Changing an antibody against PqqD, one mutant at a time

The target is the bacterial pyrroloquinoline quinone biosynthesis peptide chaperone PqqD: MNNNVGLQRTDIVEIDPTFLFRWEEPQRAYVLLYPEGLVKLNSTAGEILAVVAQTVAVGDLLDNFIAKYNNPDIEDDILTFLEASNERGWVRIKR

The starting antibody Fv, numbered sequentially along each chain, is: VH: EVKLHQSGAELVNPGASVKISCKAPGYTFTNPKMEWVKQRPGHGLEWIGEIDLKKGKTNYNEKFKDKATFTADTSSNTAYMQLSSLTSDDSAVYYCAKSFEYYWGQGTTVTVSS VL: DIELTQSPSSMYASLGERVTITCKASQDIFDFLNWFQQKPGKSPKTLIYHADQLADGVPSRFSGSGSGQDYSLIISSLEFEDMGIYYCLQDIKRPYTFGGGTKLELK

Structure prediction before any mutation:
């Protein structure tokens, strides 16, 4: 294991200020709006980002979804999504 | 509408190096990544890696980390891929693609002679 | 690595027919799934990104659907120019990986 670990449970995640996260009735989905367009989110992504929109510790977010789905195996999937979201600029990390 | 433009075909000797260029239009705003992809005749597509055109950060497929080197010139919006120590297995068409959401380059054929 | 399994590997279809090509991922990829078309001798062309977003200049007969691990590319009414090989790709987790391709031929 090297020092280049991903997200830590103590990391704080939030929607990047360049995006507006909201429900869009014509799309019937959560979206991220930015000046040049929008990103439509599937229901699972929308649920995760709805928690991120409240500015939350990664650990608390993970515990929430593990309890909700009663399945600890989803942790890797959620972390992968959060990392991909951060790389797309949707989510920023406050340490 | 402007597309990605790649440098021309290369015929090279085994053991040599080649450098392929890929010029992007001046404004790509949501995802600054330039992706590099290999396709051998009758073969599928393989992701080689990527470079962030704005920040210069690279990510390589482990399979290609000792083969490919990415650079970029942010002032000209041009990405480069150097392939080193060429063998016959490196004979392929190489594509650049803008973030997989937009355009692909026209491809650069590299042929490694025997 | 995330595996993408495309089905079918090849198929024949008639003009005007509805065509469905599937791509199954080995884990949830959260709609980070793209579709490309490659005609003989040409570079790939982006058709669909982020599972269901139609790329600029792509005809509306193309659409994408699915979520989680199961995704589909749909051609509502097949046309002459739709012959070629179709690929899916996941771009959520490195290394990014392509499906094996689906060759679409006219009857």
């Amino acid at each position: 294991m090297n020092n280049n670990v991903g997200l830590q449970r103590t990391d704080i995640v939030e929607i990047d200020p360049t995006f507006l996260f909201r429900w869009e009735e014509p799309q019937r989905a959560y979206v991220l709006l930015y000046p040049e367009g929008l990103v439509k989110l599937n229901s699972t992504a929308g649920e995760i980002l709805a928690v991120v929109a409240q500015t939350v510790a990664v650990g608390d977010l993970l515990d929430n979804f593990i309890a909700k789905y009663n399945n600890p195996d989803i942790e890797d999937d959620i972390l992968t999504f959060l990392e991909a979201s951060n790389e797309r600029g949707w989510v920023r990390i406050k340490r | 509408e402007v597309k990605l433009h790649q440098s021309g075909a290369e015929l090279v000797n085994p053991g040599a190096s080649v450098k392929i260029s890929c010029k992007a239009p001046g404004y790509t705003f949501t995802n600054p990544k330039m992706e590099w992809v290999k396709q051998r005749p009758g073969h599928g597509l393989e992701w080689i890696g990527e470079i962030d055109l704005k920040k210069g950060k690279t990510n390589y497929n482990e399979k290609f980390k000792d083969k490919a080197t990415f650079t970029a010139d942010t002032s000209s919006n041009t990405a480069y891929m150097q392939l080193s120590s060429l063998t016959s297995d490196d004979s392929a068409v190489y594509y650049c693609a803008k973030s997989f959401e937009y355009y692909w380059g026209q491809g650069t054929t590299v042929t490694v002679s025997s | 690595d995330i595996e993408l399994t495309q089905s079918p590997s090849s198929m024949y279809a008639s003009l005007g027919e509805r065509v469905t090509i599937t791509c199954k991922a080995s884990q949830d990829i959260f709609d980070f799934l793209n579709w490309f078309q490659q005609k003989p001798g040409k570079s790939p062309k982006t058709l669909i990104y982020h599972a269901d977003q139609l790329a600029d200049g792509v005809p509306s007969r193309f659409s994408g659907s699915g979520s989680g691990q199961d995704y589909s590319l749909i051609i509502s009414s097949l046309e002459f120019e739709d012959m070629g090989i179709y690929y899916c790709l996941q771009d959520i987790k490195r290394p990014y990986t392509f499906g094996g391709g689906t060759k679409l031929e006219l009857k």

All structures and binding outcomes here are computational predictions, and none has been measured.

The first mutant combines light F32V, H50D, I92R and Y96V, and is predicted to diminish binding greatly. In the starting design, light Phe32 rests against target Phe81, Ala84, Arg88 and Trp90. Light His50 meets Trp90, Ile92 meets Thr80 and Ala84, and Tyr96 grazes Glu87. The mutant cannot be placed reliably. Shrinking rings and adding charges at a largely nonpolar patch may be responsible, but no single change can be blamed.

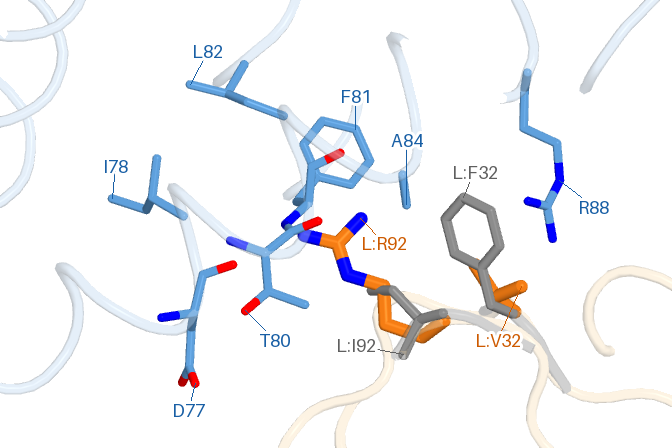
Light F32V and I92R laid onto the earlier pose near target Thr80, Phe81, Ala84 and Arg88, with old side chains gray, new ones orange and target residues blue. In every panel, a dashed line is a polar contact in that particular model; the description keeps to bonds found in a majority of the models.

Heavy T30F, in CDR-H1, gives a predicted loss. Thr30 makes no consistent contact, whereas the new ring reaches target Phe19. Heavy Glu50 also comes close to target Glu87, and repulsion between the two acids may offset the added packing.

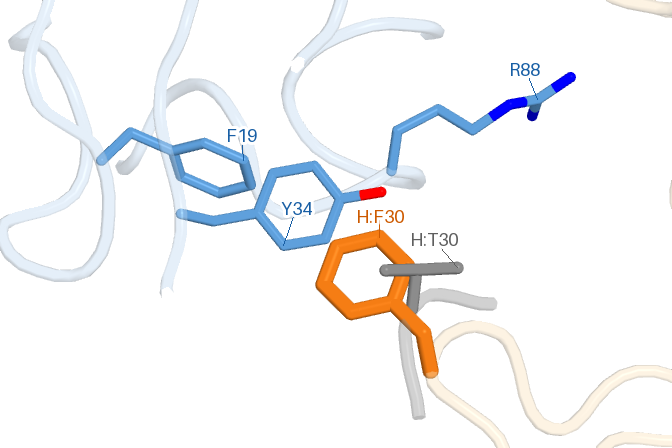
Heavy T30F with target Phe19, Tyr34 and Arg88.

With light F32I and R94E, the antibody is expected to be a much weaker binder, and its pose is uncertain. Isoleucine is hydrophobic but lacks the broad face that Phe32 offers target Phe81 and Trp90. Light Arg94, in CDR-L3, forms a salt bridge with target Glu87, so glutamate there would turn attraction into repulsion. Either change could be costly.

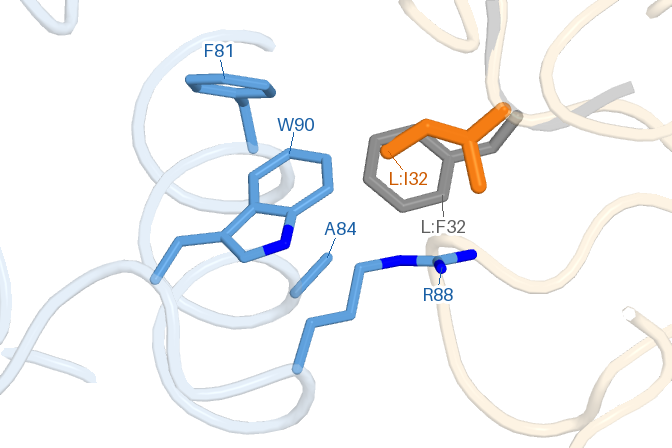
Light F32I with target Phe81, Ala84, Arg88 and Trp90.

Heavy F100P, in CDR-H3, is predicted to boost binding. Phe100 has no lasting hold on the target, but proline packs against target Arg88, and heavy Asn31 gains a hydrogen bond to the backbone of target Glu87. Proline restricts backbone motion and may settle the loop against this helix. This mutant becomes the working design.

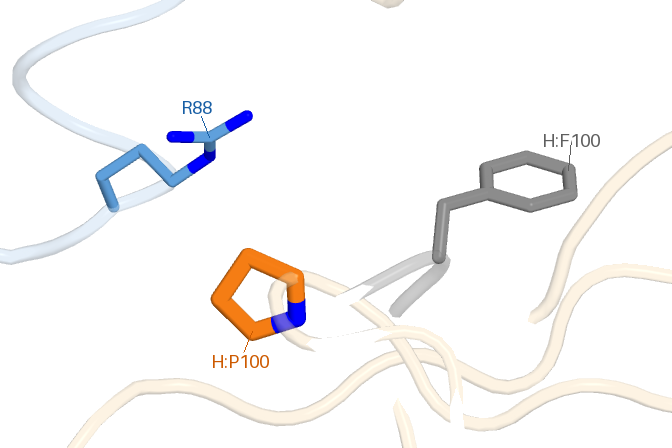
Heavy F100P beside target Arg88, with the old binder laid onto the new pose.

Light F30Y with D91G brings a large predicted loss and leaves no dependable pose. Light Phe30, in CDR-L1, lies across target Thr44, Ala45, Ile48, Asp77 and Phe81, where a tyrosine hydroxyl might be hard to accommodate. Glycine at light 91 cannot make the salt bridge that Asp91 forms with target Arg88, and may also loosen CDR-L3.

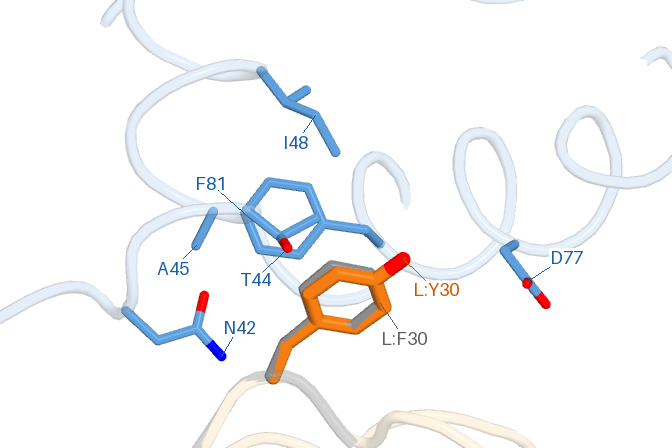
Light F30Y with target Thr44, Ala45, Ile48, Asp77 and Phe81.

Pairing light D31K with K93R is predicted to diminish binding sharply. Lys31 keeps the aspartate's contact with target Asn42 and adds a hydrogen bond to the backbone of target Lys40. Arg93 stays against target Thr80, hydrogen bonds to it and gains a salt bridge with target Asp76. These favorable-looking contacts do not explain the result, though a positive charge near Lys40 could carry a cost.

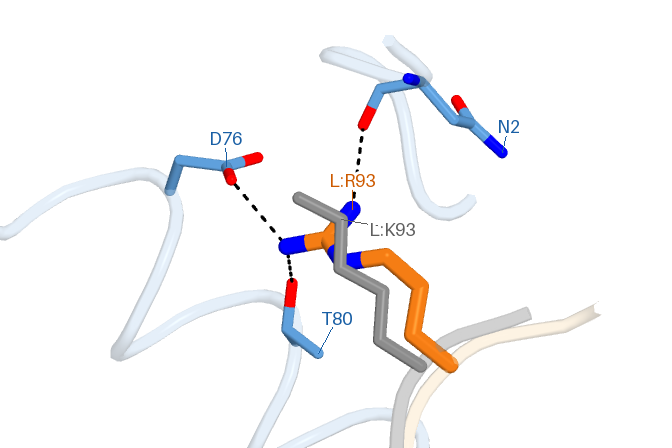
Light K93R with target Asn2, Asp76 and Thr80.

Heavy P100V plus light D91E is expected to make a weaker binder. Valine still packs against target Arg88 and glutamate still pairs with its charge, but heavy Asn31 loses its bond to the target Glu87 backbone. Preserving a type of contact may not preserve the geometry, since valine frees the backbone and glutamate is longer than aspartate.

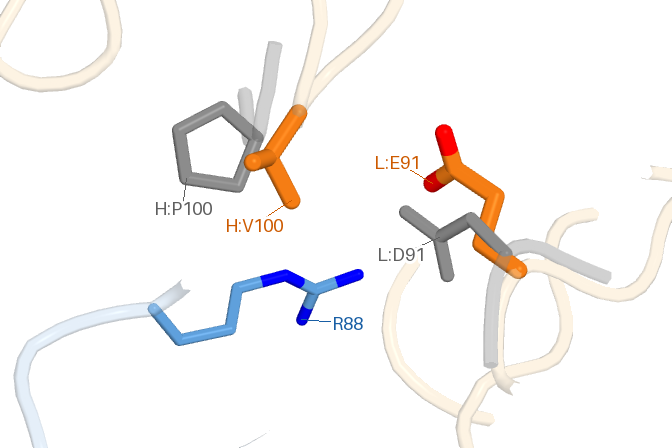
Heavy P100V and light D91E around target Arg88.

The next mutant carries heavy P100S and light Q53K, I92R and R94K, for a large predicted loss. Its placement is unresolved. The changes remove the proline beside target Arg88 and put charges at light 53, which skims target Leu38, and light 92, which sits on Thr80. Lysine at light 94 stays positive but lacks arginine's forked tip for engaging target Glu87. Their separate effects are unknown.

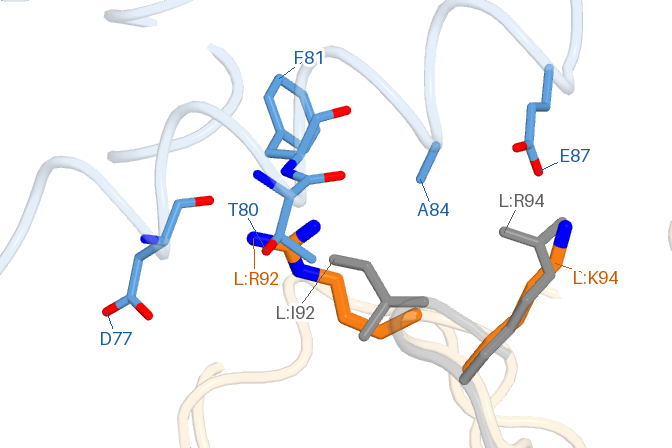
Light I92R and R94K laid onto the earlier pose near target Thr80, Ala84 and Glu87.

Light Y96W leaves predicted binding essentially unchanged. Tyr96 only brushes target Glu87, and tryptophan makes no persistent contact, so this CDR-L3 position seems to tolerate a larger ring. The working design keeps tyrosine.

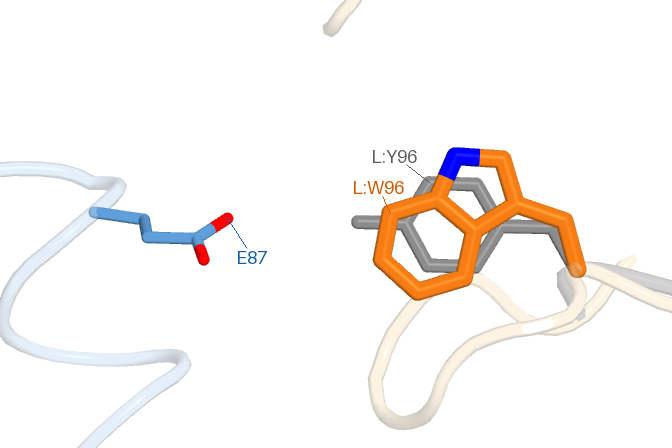
Light Y96W near target Glu87.

Heavy F29Y with light F30L, Q53L and D91G is expected to give a far weaker binder, with no trustworthy pose. Heavy Phe29 normally contacts target Glu36, and light Gln53 just reaches Leu38. The likelier costs are losing the broad light Phe30 ring and the Asp91 salt bridge to target Arg88. Both mutants carrying D91G also alter Phe30, so the two effects cannot be separated.

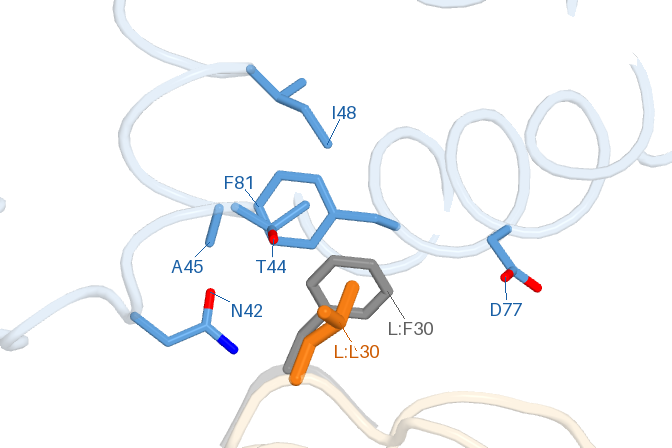
Light F30L laid onto the earlier pose near target Thr44, Ala45, Ile48 and Phe81.

Light D28I and I92M together produce a steep predicted loss. Position 28 trades glancing contacts with target Asn42 and Thr44 for one with Asp77, while methionine still packs against Thr80. The heavy Asn31 hydrogen bond disappears. A nonpolar group at a polar edge and a more flexible side chain at 92 may both fit poorly, but the contacts hardly account for so large a drop.

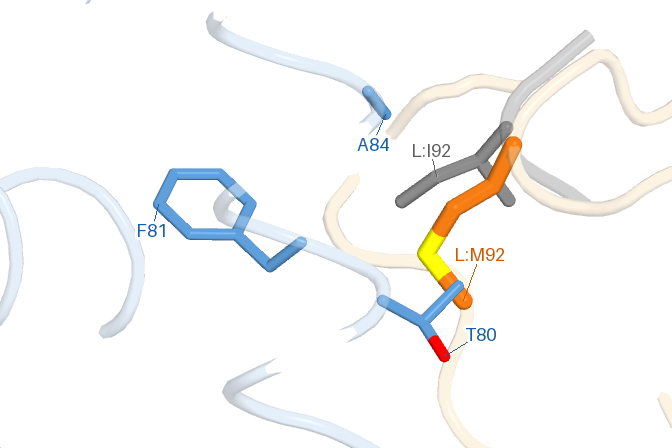
Light I92M with target Thr80, Phe81 and Ala84.

Light K93Q is predicted to diminish binding. Lysine packs against target Thr80, whereas the shorter glutamine scarcely reaches it. This isolated change suggests that lysine's length, or its charge near target Asp76 and Asp77, is useful.

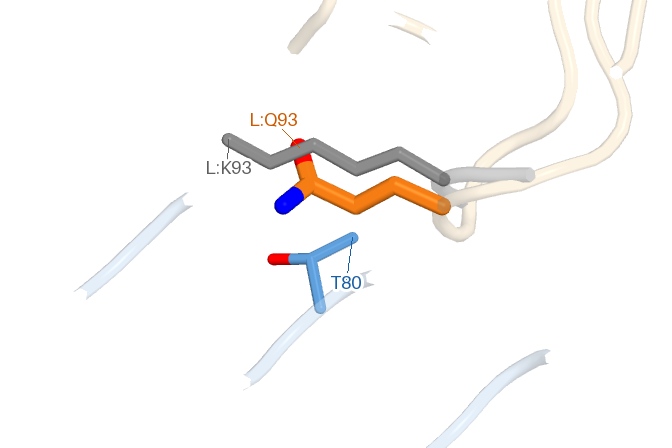
Light K93Q beside target Thr80.

For heavy P100I with light D28F, I92L and Y96H, the predicted loss is large. Ile100 keeps contact with target Arg88 and Leu92 adds Phe81 to its Thr80 contact, but Phe28 only skims Thr44 and Asp77, and His96 loses touch with Glu87. The antibody shifts, giving up the heavy Asn31 hydrogen bond and the contact between light Phe30 and target Ala45. A local addition may be worth little when the overall fit moves.

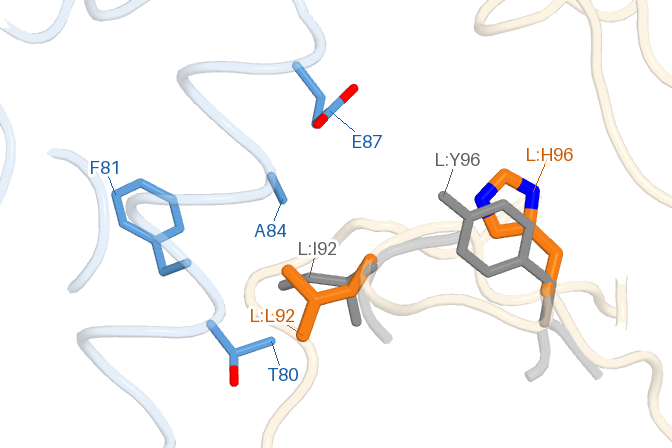
Light I92L and Y96H with target Thr80, Phe81, Ala84 and Glu87.

Combining heavy K57Y and N59Q with light D31N and D52Y yields a predicted gain. The heavy positions, in CDR-H2, go from no regular contact to lightly touching target Asn3. Light Asn31 exchanges packing on target Asn42 for a hydrogen bond to the backbone of Lys40, on a target strand. Light Tyr52, in CDR-L2, packs against Lys40, which the aspartate only grazed, and light Asp28 gains a hydrogen bond to Asn42. An amide can donate to a backbone carbonyl, and a ring can lie along lysine's hydrocarbon stem. The credit belongs to the set, and all four changes enter the working design.

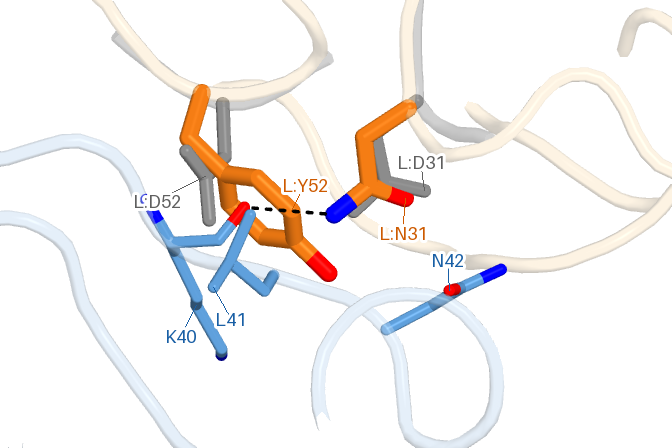
Light D31N and D52Y with target Lys40, Leu41 and Asn42.

Heavy P32Y with light Y96W is expected to make a stronger binder. Neither new ring contacts the target consistently. Heavy Glu50 no longer sits close to target Glu87, which may relieve repulsion. The heavy Asn31 hydrogen bond is lost, so it appears dispensable. Y96W alone made little difference in an earlier background, hinting at an indirect effect of P32Y or of the pair. Both changes are carried forward.

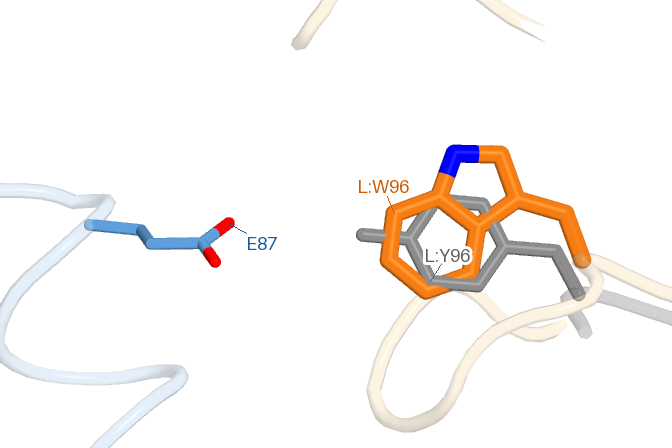
Light Y96W with target Glu87.

Light N31R is predicted to diminish binding greatly. The hydrogen bond to the target Lys40 backbone is gone, and arginine instead meets target Trp23 in a different pose. Together with the mutant containing D31K, this suggests that a long, positive side chain suits this position poorly.

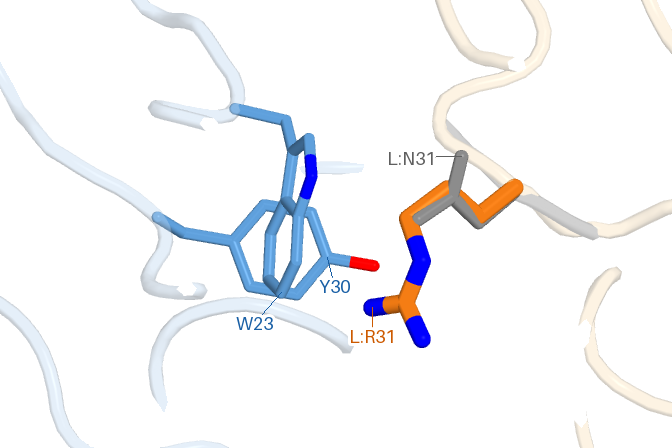
Light N31R with target Trp23 and Tyr30, the old binder laid onto the new pose.

The best design carries heavy P32Y, K57Y, N59Q and F100P with light D31N, D52Y and Y96W. Its interface is modelled with confidence, and it is expected to be a much stronger binder than the starting antibody.

Its sequence is: VH: EVKLHQSGAELVNPGASVKISCKAPGYTFTNYKMEWVKQRPGHGLEWIGEIDLKKGYTQYNEKFKDKATFTADTSSNTAYMQLSSLTSDDSAVYYCAKSPEYYWGQGTTVTVSS VL: DIELTQSPSSMYASLGERVTITCKASQDIFNFLNWFQQKPGKSPKTLIYHAYQLADGVPSRFSGSGSGQDYSLIISSLEFEDMGIYYCLQDIKRPWTFGGGTKLELK

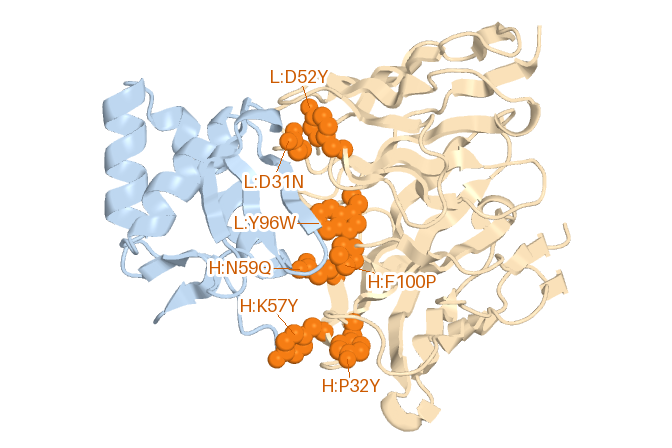
The final complex, with the target pale blue, the antibody pale orange and side chains that differ from the start as orange spheres.

The predictions favor an interface carried mainly by the light chain. Phe30 and Phe32 cover the helical surface around target Phe81, with Phe32 and His50 reaching Trp90, while Ile92 and Lys93 pack against Thr80. Target Arg88 is met by light Asp91 and the compact heavy Pro100, and target Glu87 by the positive light Arg94 and heavy Lys33. Around target residues 38 to 42, the favored arrangement has light Gln53 and Asn31 bonding to the backbone, Tyr52 lying against Lys40 and Asp28 bonding to Asn42.

The predictions argue against arginine at light 31, glutamine at light 93 and phenylalanine at heavy 30. Less directly, because the changes came in groups, they disfavor replacing the light-chain phenylalanines, Ile92 or heavy Pro100, disturbing the salt bridges, and bringing acids near target Glu87.